Side-chain swaps in a minibinder against an eL8/eL30/eS12/Gadd45 domain protein

The target is a ribosomal protein eL8/eL30/eS12/Gadd45 domain-containing protein from Eubacteriales.

Target sequence: MKDKVFNYLGLAARGRLIVNGYNTCIFMAGKGKIKLIIMAEDLSENSAKKMIKLAKSRNIPYRVYGDKESLSHITGRTDSGIFGITDENITKVILEEIDHKKS

Starting binder sequence: PPPSGGGSAGDRRLERRLWRIIRRLKRKMNRALRRLLRATKAGDKRAADAAYARLDRVLATPSRTYRRIRRAEARIAAS

Computed backbone of the complex, before any changes:
């Protein structure tokens, strides 16, 4: 099944425009490098709460999309439920696609 | 070119050249990303598919260049 959001996430991974994991996202957000946070639907409640708190404090947009298995597969990262997008242009593309599907 | 008195000087020149290649590839990537964004906002599916295909092509190259940078950095550190 084709999913444009997953395709764009795969491009971000190939372009080195994505980082993954809670600790890496905290570190990169502190540098102002995170433009969008993507969280898996099956991320633990505690992890999700911590990431949302970080995103709000830094005024970083965040979305819940996909599950850990699908996100790990498309990005080539093992067992990841948290991703940070570091490029403004692909962030806008991803957000338009996610928000189009829900509106 | 002739060998220099310090091998790491040649490796530093190589590393700088490789980083210039990476910067050029990032500019191509950024242009293709802007095209993708524009096509997506316009609802132009054919243009979006074309921009995606261009990105796919541009993104095939950087991995080899990054590996060469890593090797040059390792040689510099070992010198």
């Amino acid at each position: 099944m084709k999913d444009k959001v997953f395709n764009y996430l795969g491009l971000a991974a190939r372009g080195r425009l994505i980082v993954n994991g809670y600790n890496t996202c905290i570190f990169m957000a502190g540098k102002g490098k995170i433009k969008l946070i993507i969280m898996a639907e099956d991320l633990s409640e505690n992890s999700a709460k911590k990431m949302i708190k970080l995103a709000k404090s830094r005024n970083i947009p965040y979305r819940v999309y996909g599950d850990k298995e699908s996100l790990s597969h498309i990005t080539g990262r093992t067992d990841s439920g948290i991703f940070g997008i570091t490029d403004e242009n692909i962030t806008k593309v991803i957000l338009e696609e996610i928000d189009h599907k829900k509106s | 070119p002739p060998p220099s008195g310090g091998g790491s000087a040649g490796d530093r020149r190589l590393e700088r050249r490789l980083w210039r290649i990476i910067r050029r590839l990032k500019r191509k990537m950024n242009r293709a990303l802007r095209r993708l964004l524009r096509a997506t906002k316009a609802g132009d599916k054919r243009a979006a598919d074309a921009a995606y295909a261009r990105l796919d092509r541009v993104l095939a190259t950087p991995s080899r260049t990054y590996r060469r940078i890593r090797r040059a950095e390792a040689r510099i550190a070992a010198s």

However plausible they look, the structures and binding effects described here are computed, not measured.

1. We begin with Asp56Val, on the binder's second helix. It underperforms in silico against the parent, meaning the best design so far, here the starting sequence. Asp56 forms a salt bridge with the target's Arg14, which valine cannot do. That loss may matter in this parent, although the mutant cannot be placed reliably on the target.

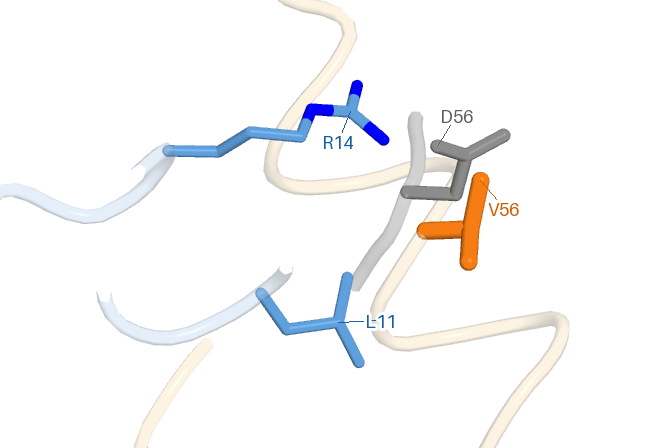
Asp56Val is shown with the old side chain in gray, the new one in orange, and target residues Leu11 and Arg14 in blue. Dashes in these pictures mark polar contacts in a single prediction; the description keeps to bonds found in a majority of the models.

2. Leu59Tyr, a turn further along, is predicted to impair binding. Leu59 rests against the target's Leu11 and Arg14, and a bulky aromatic ring may not fit there. With no dependable model of the complex, crowding remains a guess.

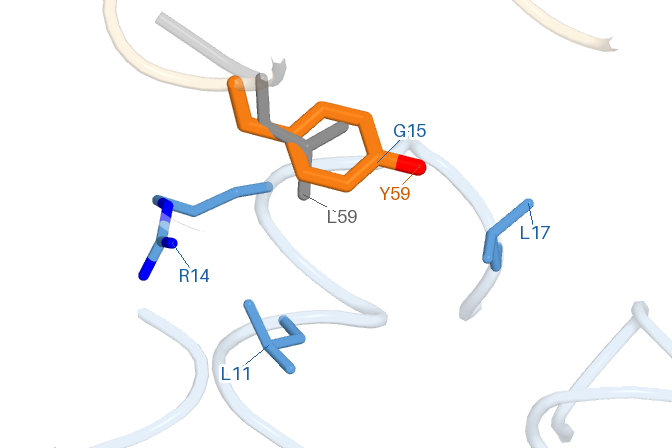
Leu59Tyr appears beside target residues Leu11, Arg14, Gly15 and Leu17.

3. Combining Lys41Arg on the first helix with Leu59Val leaves predicted binding about the same. Lys41 only grazes the target's Glu96, whereas arginine lies against it and forms a salt bridge. Val59 keeps leucine's partners and adds the target's Gly15, while the binder's Leu37 also reaches Glu96. These extra contacts bring no net benefit, so the parent stays.

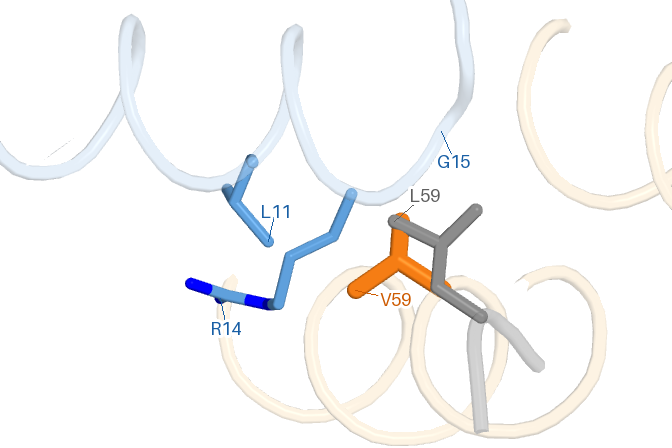
Leu59Val is drawn with target residues Leu11, Arg14 and Gly15.

4. With Leu37Phe and Tyr66Phe, one on each helix, the modelled interaction gets weaker. In the parent, Leu37 covers the target's Lys92 and Val93, and Tyr66 leans on its Arg16. The mutant's placement is uncertain, and either the added bulk at 37 or the missing hydroxyl at 66 could be responsible.

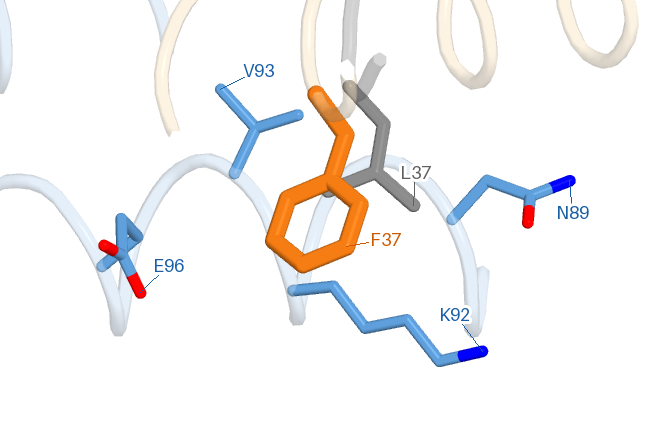
Leu37Phe is shown with target residues Asn89, Lys92, Val93 and Glu96.

5. Leu59Val with Arg70Asp outperforms the parent in silico, and both swaps carry forward. Val59 still touches the target's Leu11 and Arg14. Further along the second helix, Arg70 holds a positive charge near the target's Arg16, and aspartate turns that repulsion into a salt bridge. The binder's Asp49 also pairs with target Lys4, and its Asp56 meets target Leu11. Charge reversal is the likeliest explanation, though it is not tested alone.

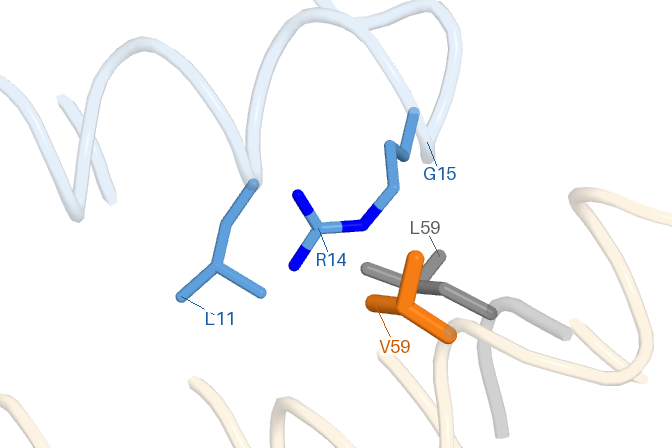
Leu59Val appears with target residues Leu11, Arg14 and Gly15.

6. Leu37Ile is strongly disfavored by the calculation. Leucine's packing against the target's Lys92 and Val93 gives way to a complex with no trustworthy arrangement. Isoleucine is just as large and similarly hydrophobic, but it branches nearer the backbone, which suggests that shape matters here.

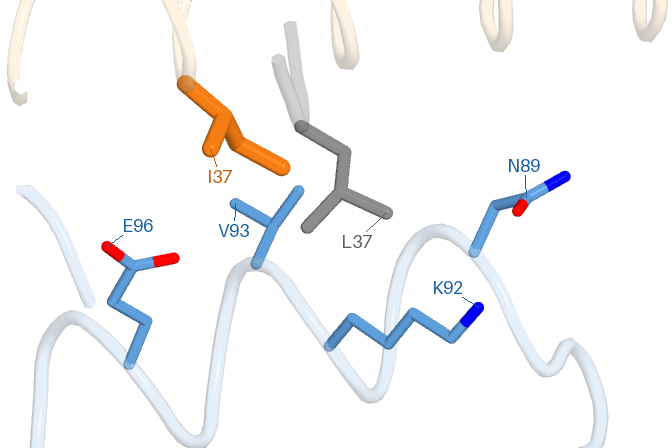
Leu37Ile is drawn beside target residues Asn89, Lys92, Val93 and Glu96.

7. Thr40Leu together with Tyr66Asp makes the modelled interaction much weaker. Thr40, on the first helix, contacts the target's Glu96, while Tyr66 lies over its Gly15 and Arg16. The mutant settles into no convincing position. Losing the ring's broad surface could be costly, but this pair alone cannot assign blame.

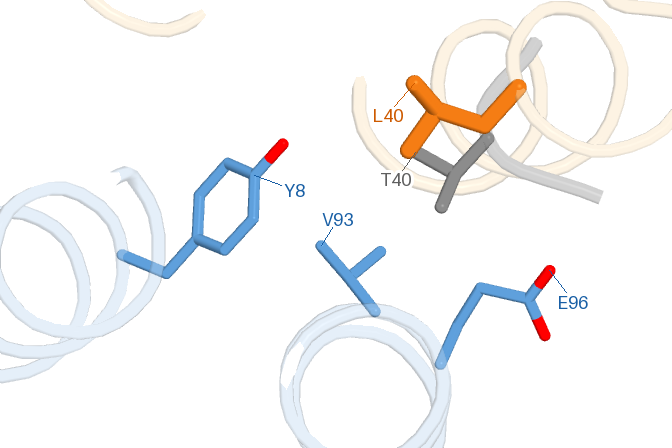
Thr40Leu is shown with target residues Tyr8, Val93 and Glu96.

8. Thr40Leu together with Asp56Val is predicted to improve binding, and this mutant becomes the parent. Leu40 stays against the target's Glu96, and Val56 keeps target Leu11 while giving up the salt bridge to Arg14. The binder's Asn30 now touches and hydrogen-bonds to target Asn89, its Leu37 reaches Glu96, and its Asp49 loses target Lys4. Since Asp56Val alone underperforms in the starting sequence, its effect seems to depend on the surrounding residues. The acceptance of Leu40 also points toward Tyr66Asp as the previous mutant's problem.

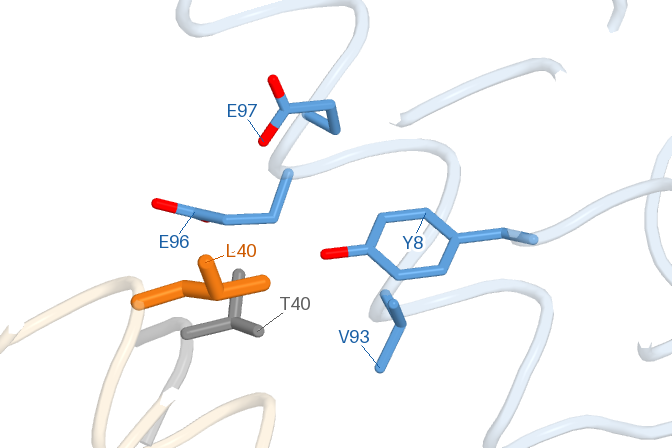
Thr40Leu appears with target residues Tyr8, Val93, Glu96 and Glu97.

9. Leu37Ser underperforms by a wide margin in silico. Leucine spans the target's Lys92, Val93 and Glu96, which the small, polar serine hardly reaches. The binder's Tyr52 also loses target Asn7. This stretch of target helix apparently needs a substantial nonpolar partner.

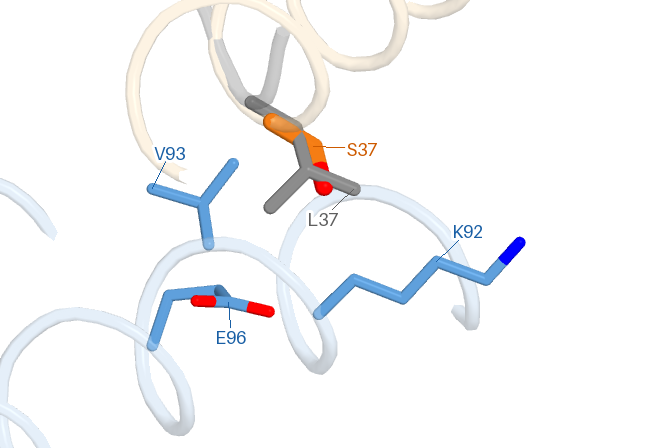
Leu37Ser is drawn with target residues Lys92, Val93 and Glu96.

10. Lys26Tyr and Leu36Lys, both on the first helix, are predicted to impair binding severely. Tyr26 makes fuller contact with the target's Leu17 and hydrogen-bonds to its Asp87. Lys36 keeps target Val93, but trades leucine's packing on Tyr8 for a hydrogen bond and brings a positive charge near target Lys4. The binder shifts, gaining contacts through Ile22, Met29 and Leu33 while losing some through Asn30, Leu37 and Lys41. A charge in a hydrophobic site is the probable cause, though the swaps are not separated.

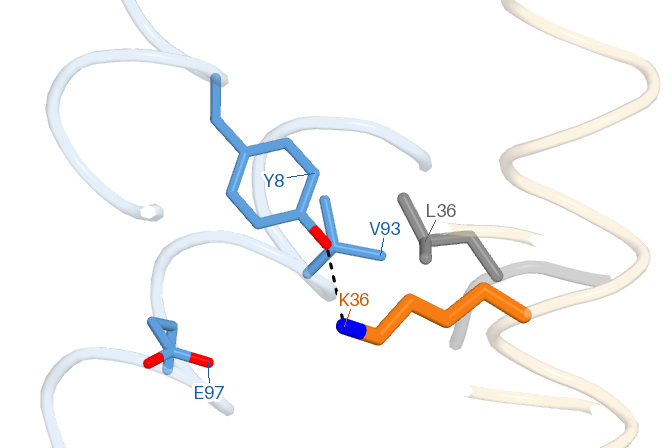
Leu36Lys is shown beside target residues Tyr8, Val93 and Glu97.

11. The pair Asn30Arg and Leu33Met is disfavored by the calculation. Arg30 loses asparagine's hydrogen bond to the target's Asn89 and only brushes that residue. Met33 retains leucine's target partners, Asn89 and Ile90, and adds Leu17. The lost bond may outweigh that addition, or the more flexible methionine may carry its own cost.

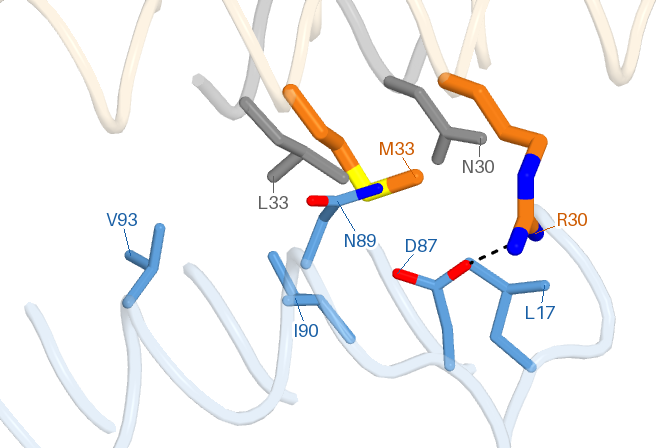
Leu33Met and Asn30Arg appear with target residues Leu17, Asp87, Asn89, Ile90 and Val93.

12. Ala50Arg, on the second helix, leaves the modelled interaction essentially unchanged and is not kept. Neither side chain makes lasting contact with the target, which probably explains why so large a change is tolerated.

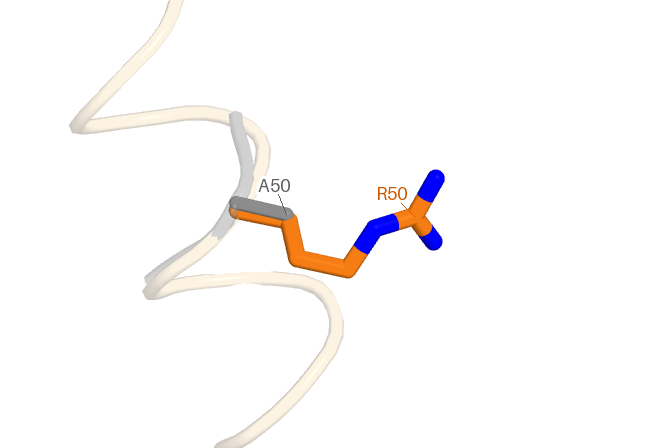
Ala50Arg is shown with no target residue close enough to draw.

13. With Pro62Met, the modelled interaction gets much stronger, giving us a new parent. Proline has no consistent partner, whereas methionine reaches from the second helix to the target's Gly15. The binder's Tyr66 also settles against Gly15, while its Tyr52 loses target Asn7. Glycine leaves a surface that a long side chain can cover, and removing proline may also steady the helix, so both effects could contribute.

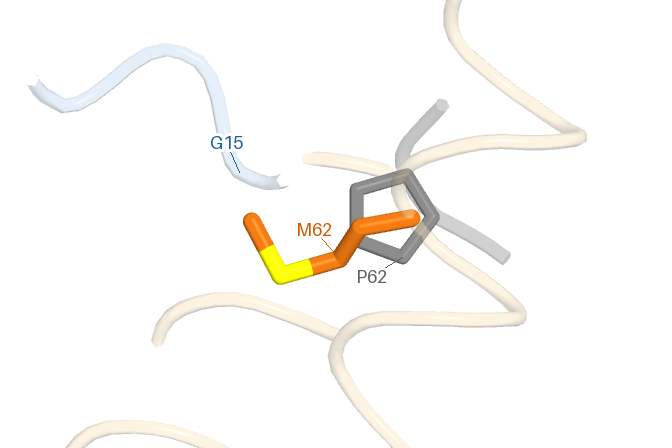
Pro62Met is drawn beside target residue Gly15.

14. Next door, Ser63Gln makes little difference in silico, and the parent stands. Serine skims the target's Arg14, and the longer glutamine rests against it. The contacts do not explain why this brings no gain.

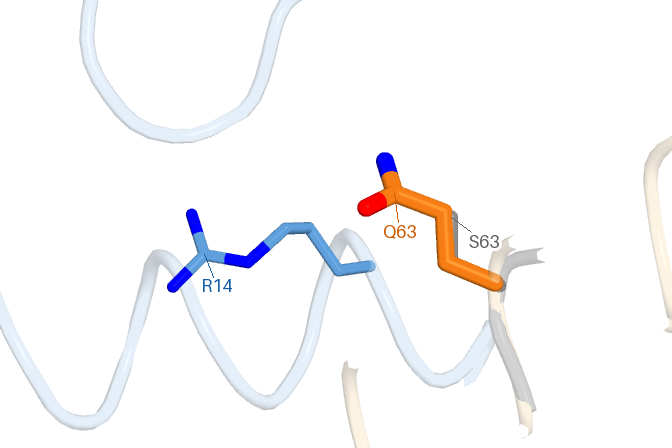
Ser63Gln appears beside target residue Arg14.

15. Lys41Asn with Val56Pro is predicted to impair binding. Asn41 nearly loses lysine's contact with the target's Glu96, and Pro56 nearly loses valine's with its Leu11. Proline may also distort the second helix, but either swap could account for the result.

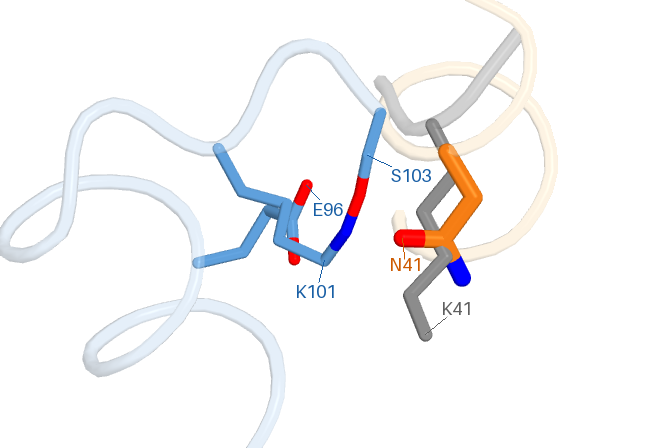
Lys41Asn is shown with target residues Glu96, Lys101 and Ser103.

16. Ala32Val with Ala50Arg is neither favored nor disfavored by the calculation, and neither swap is kept. These positions, one on each helix, have no persistent target contact before or after, consistent with their lying outside the interface.

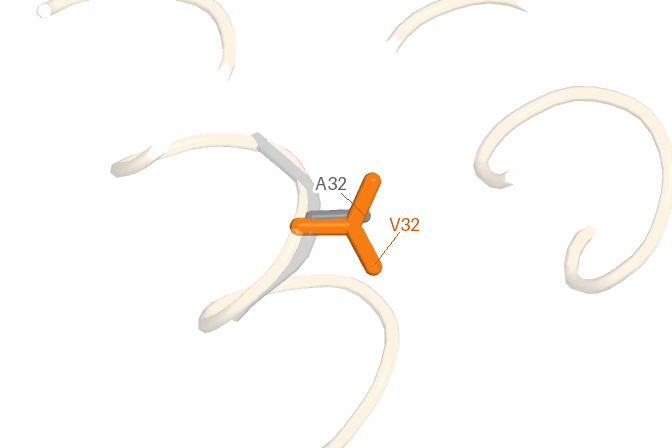
Ala32Val is shown with no target residue near enough to include.

The best design overall is mutant 13, carrying Thr40Leu, Asp56Val, Leu59Val, Pro62Met and Arg70Asp. It far outperforms the starting sequence in silico, and its interface is predicted with confidence.

Final binder sequence: PPPSGGGSAGDRRLERRLWRIIRRLKRKMNRALRRLLRALKAGDKRAADAAYARLVRVVATMSRTYRRIDRAEARIAAS

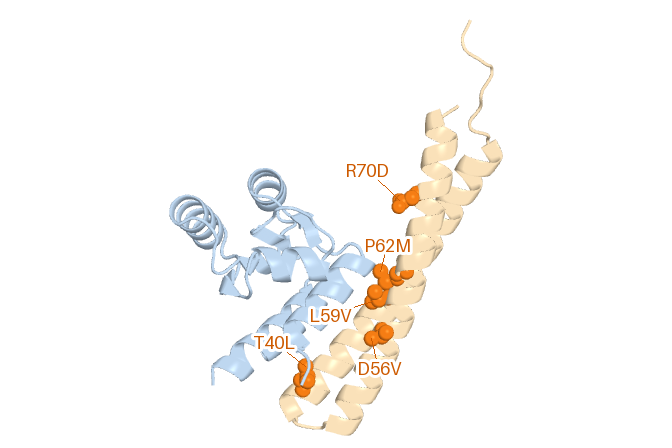
The whole final complex shows the target in pale blue and the binder in pale orange, with side chains that differ from the start as orange spheres.

So what does this target want? The predictions favor two helices presenting a largely hydrophobic face. On the first, Met29 meets target Leu17, Leu33 meets Asn89 and Ile90, Leu36 meets Tyr8 and Val93, and Leu37 spans Lys92, Val93 and Glu96. The binder's Asn30 adds a hydrogen bond to target Asn89, and its Leu40 and Lys41 lie against Glu96.

On the second helix, the predictions favor Tyr52, Leu55, Val56 and Val59 around target Leu11, with Val56 supported only alongside Leu40. They also favor methionine at 62 over target Gly15, the clearest gain from a single swap, tyrosine at 66 across Gly15 and Arg16, and a negative charge at 70 facing Arg16.

The calculations argue against small polar or beta-branched replacements for the binder's Leu37, and against tyrosine at 59. Less certainly, because these swaps come in pairs, they discourage a ring at 37, positive charge at 36 or 70, proline at 56, and giving up Asn30 or Tyr66. Extra contact at 41 or 63 brings no evident predicted benefit.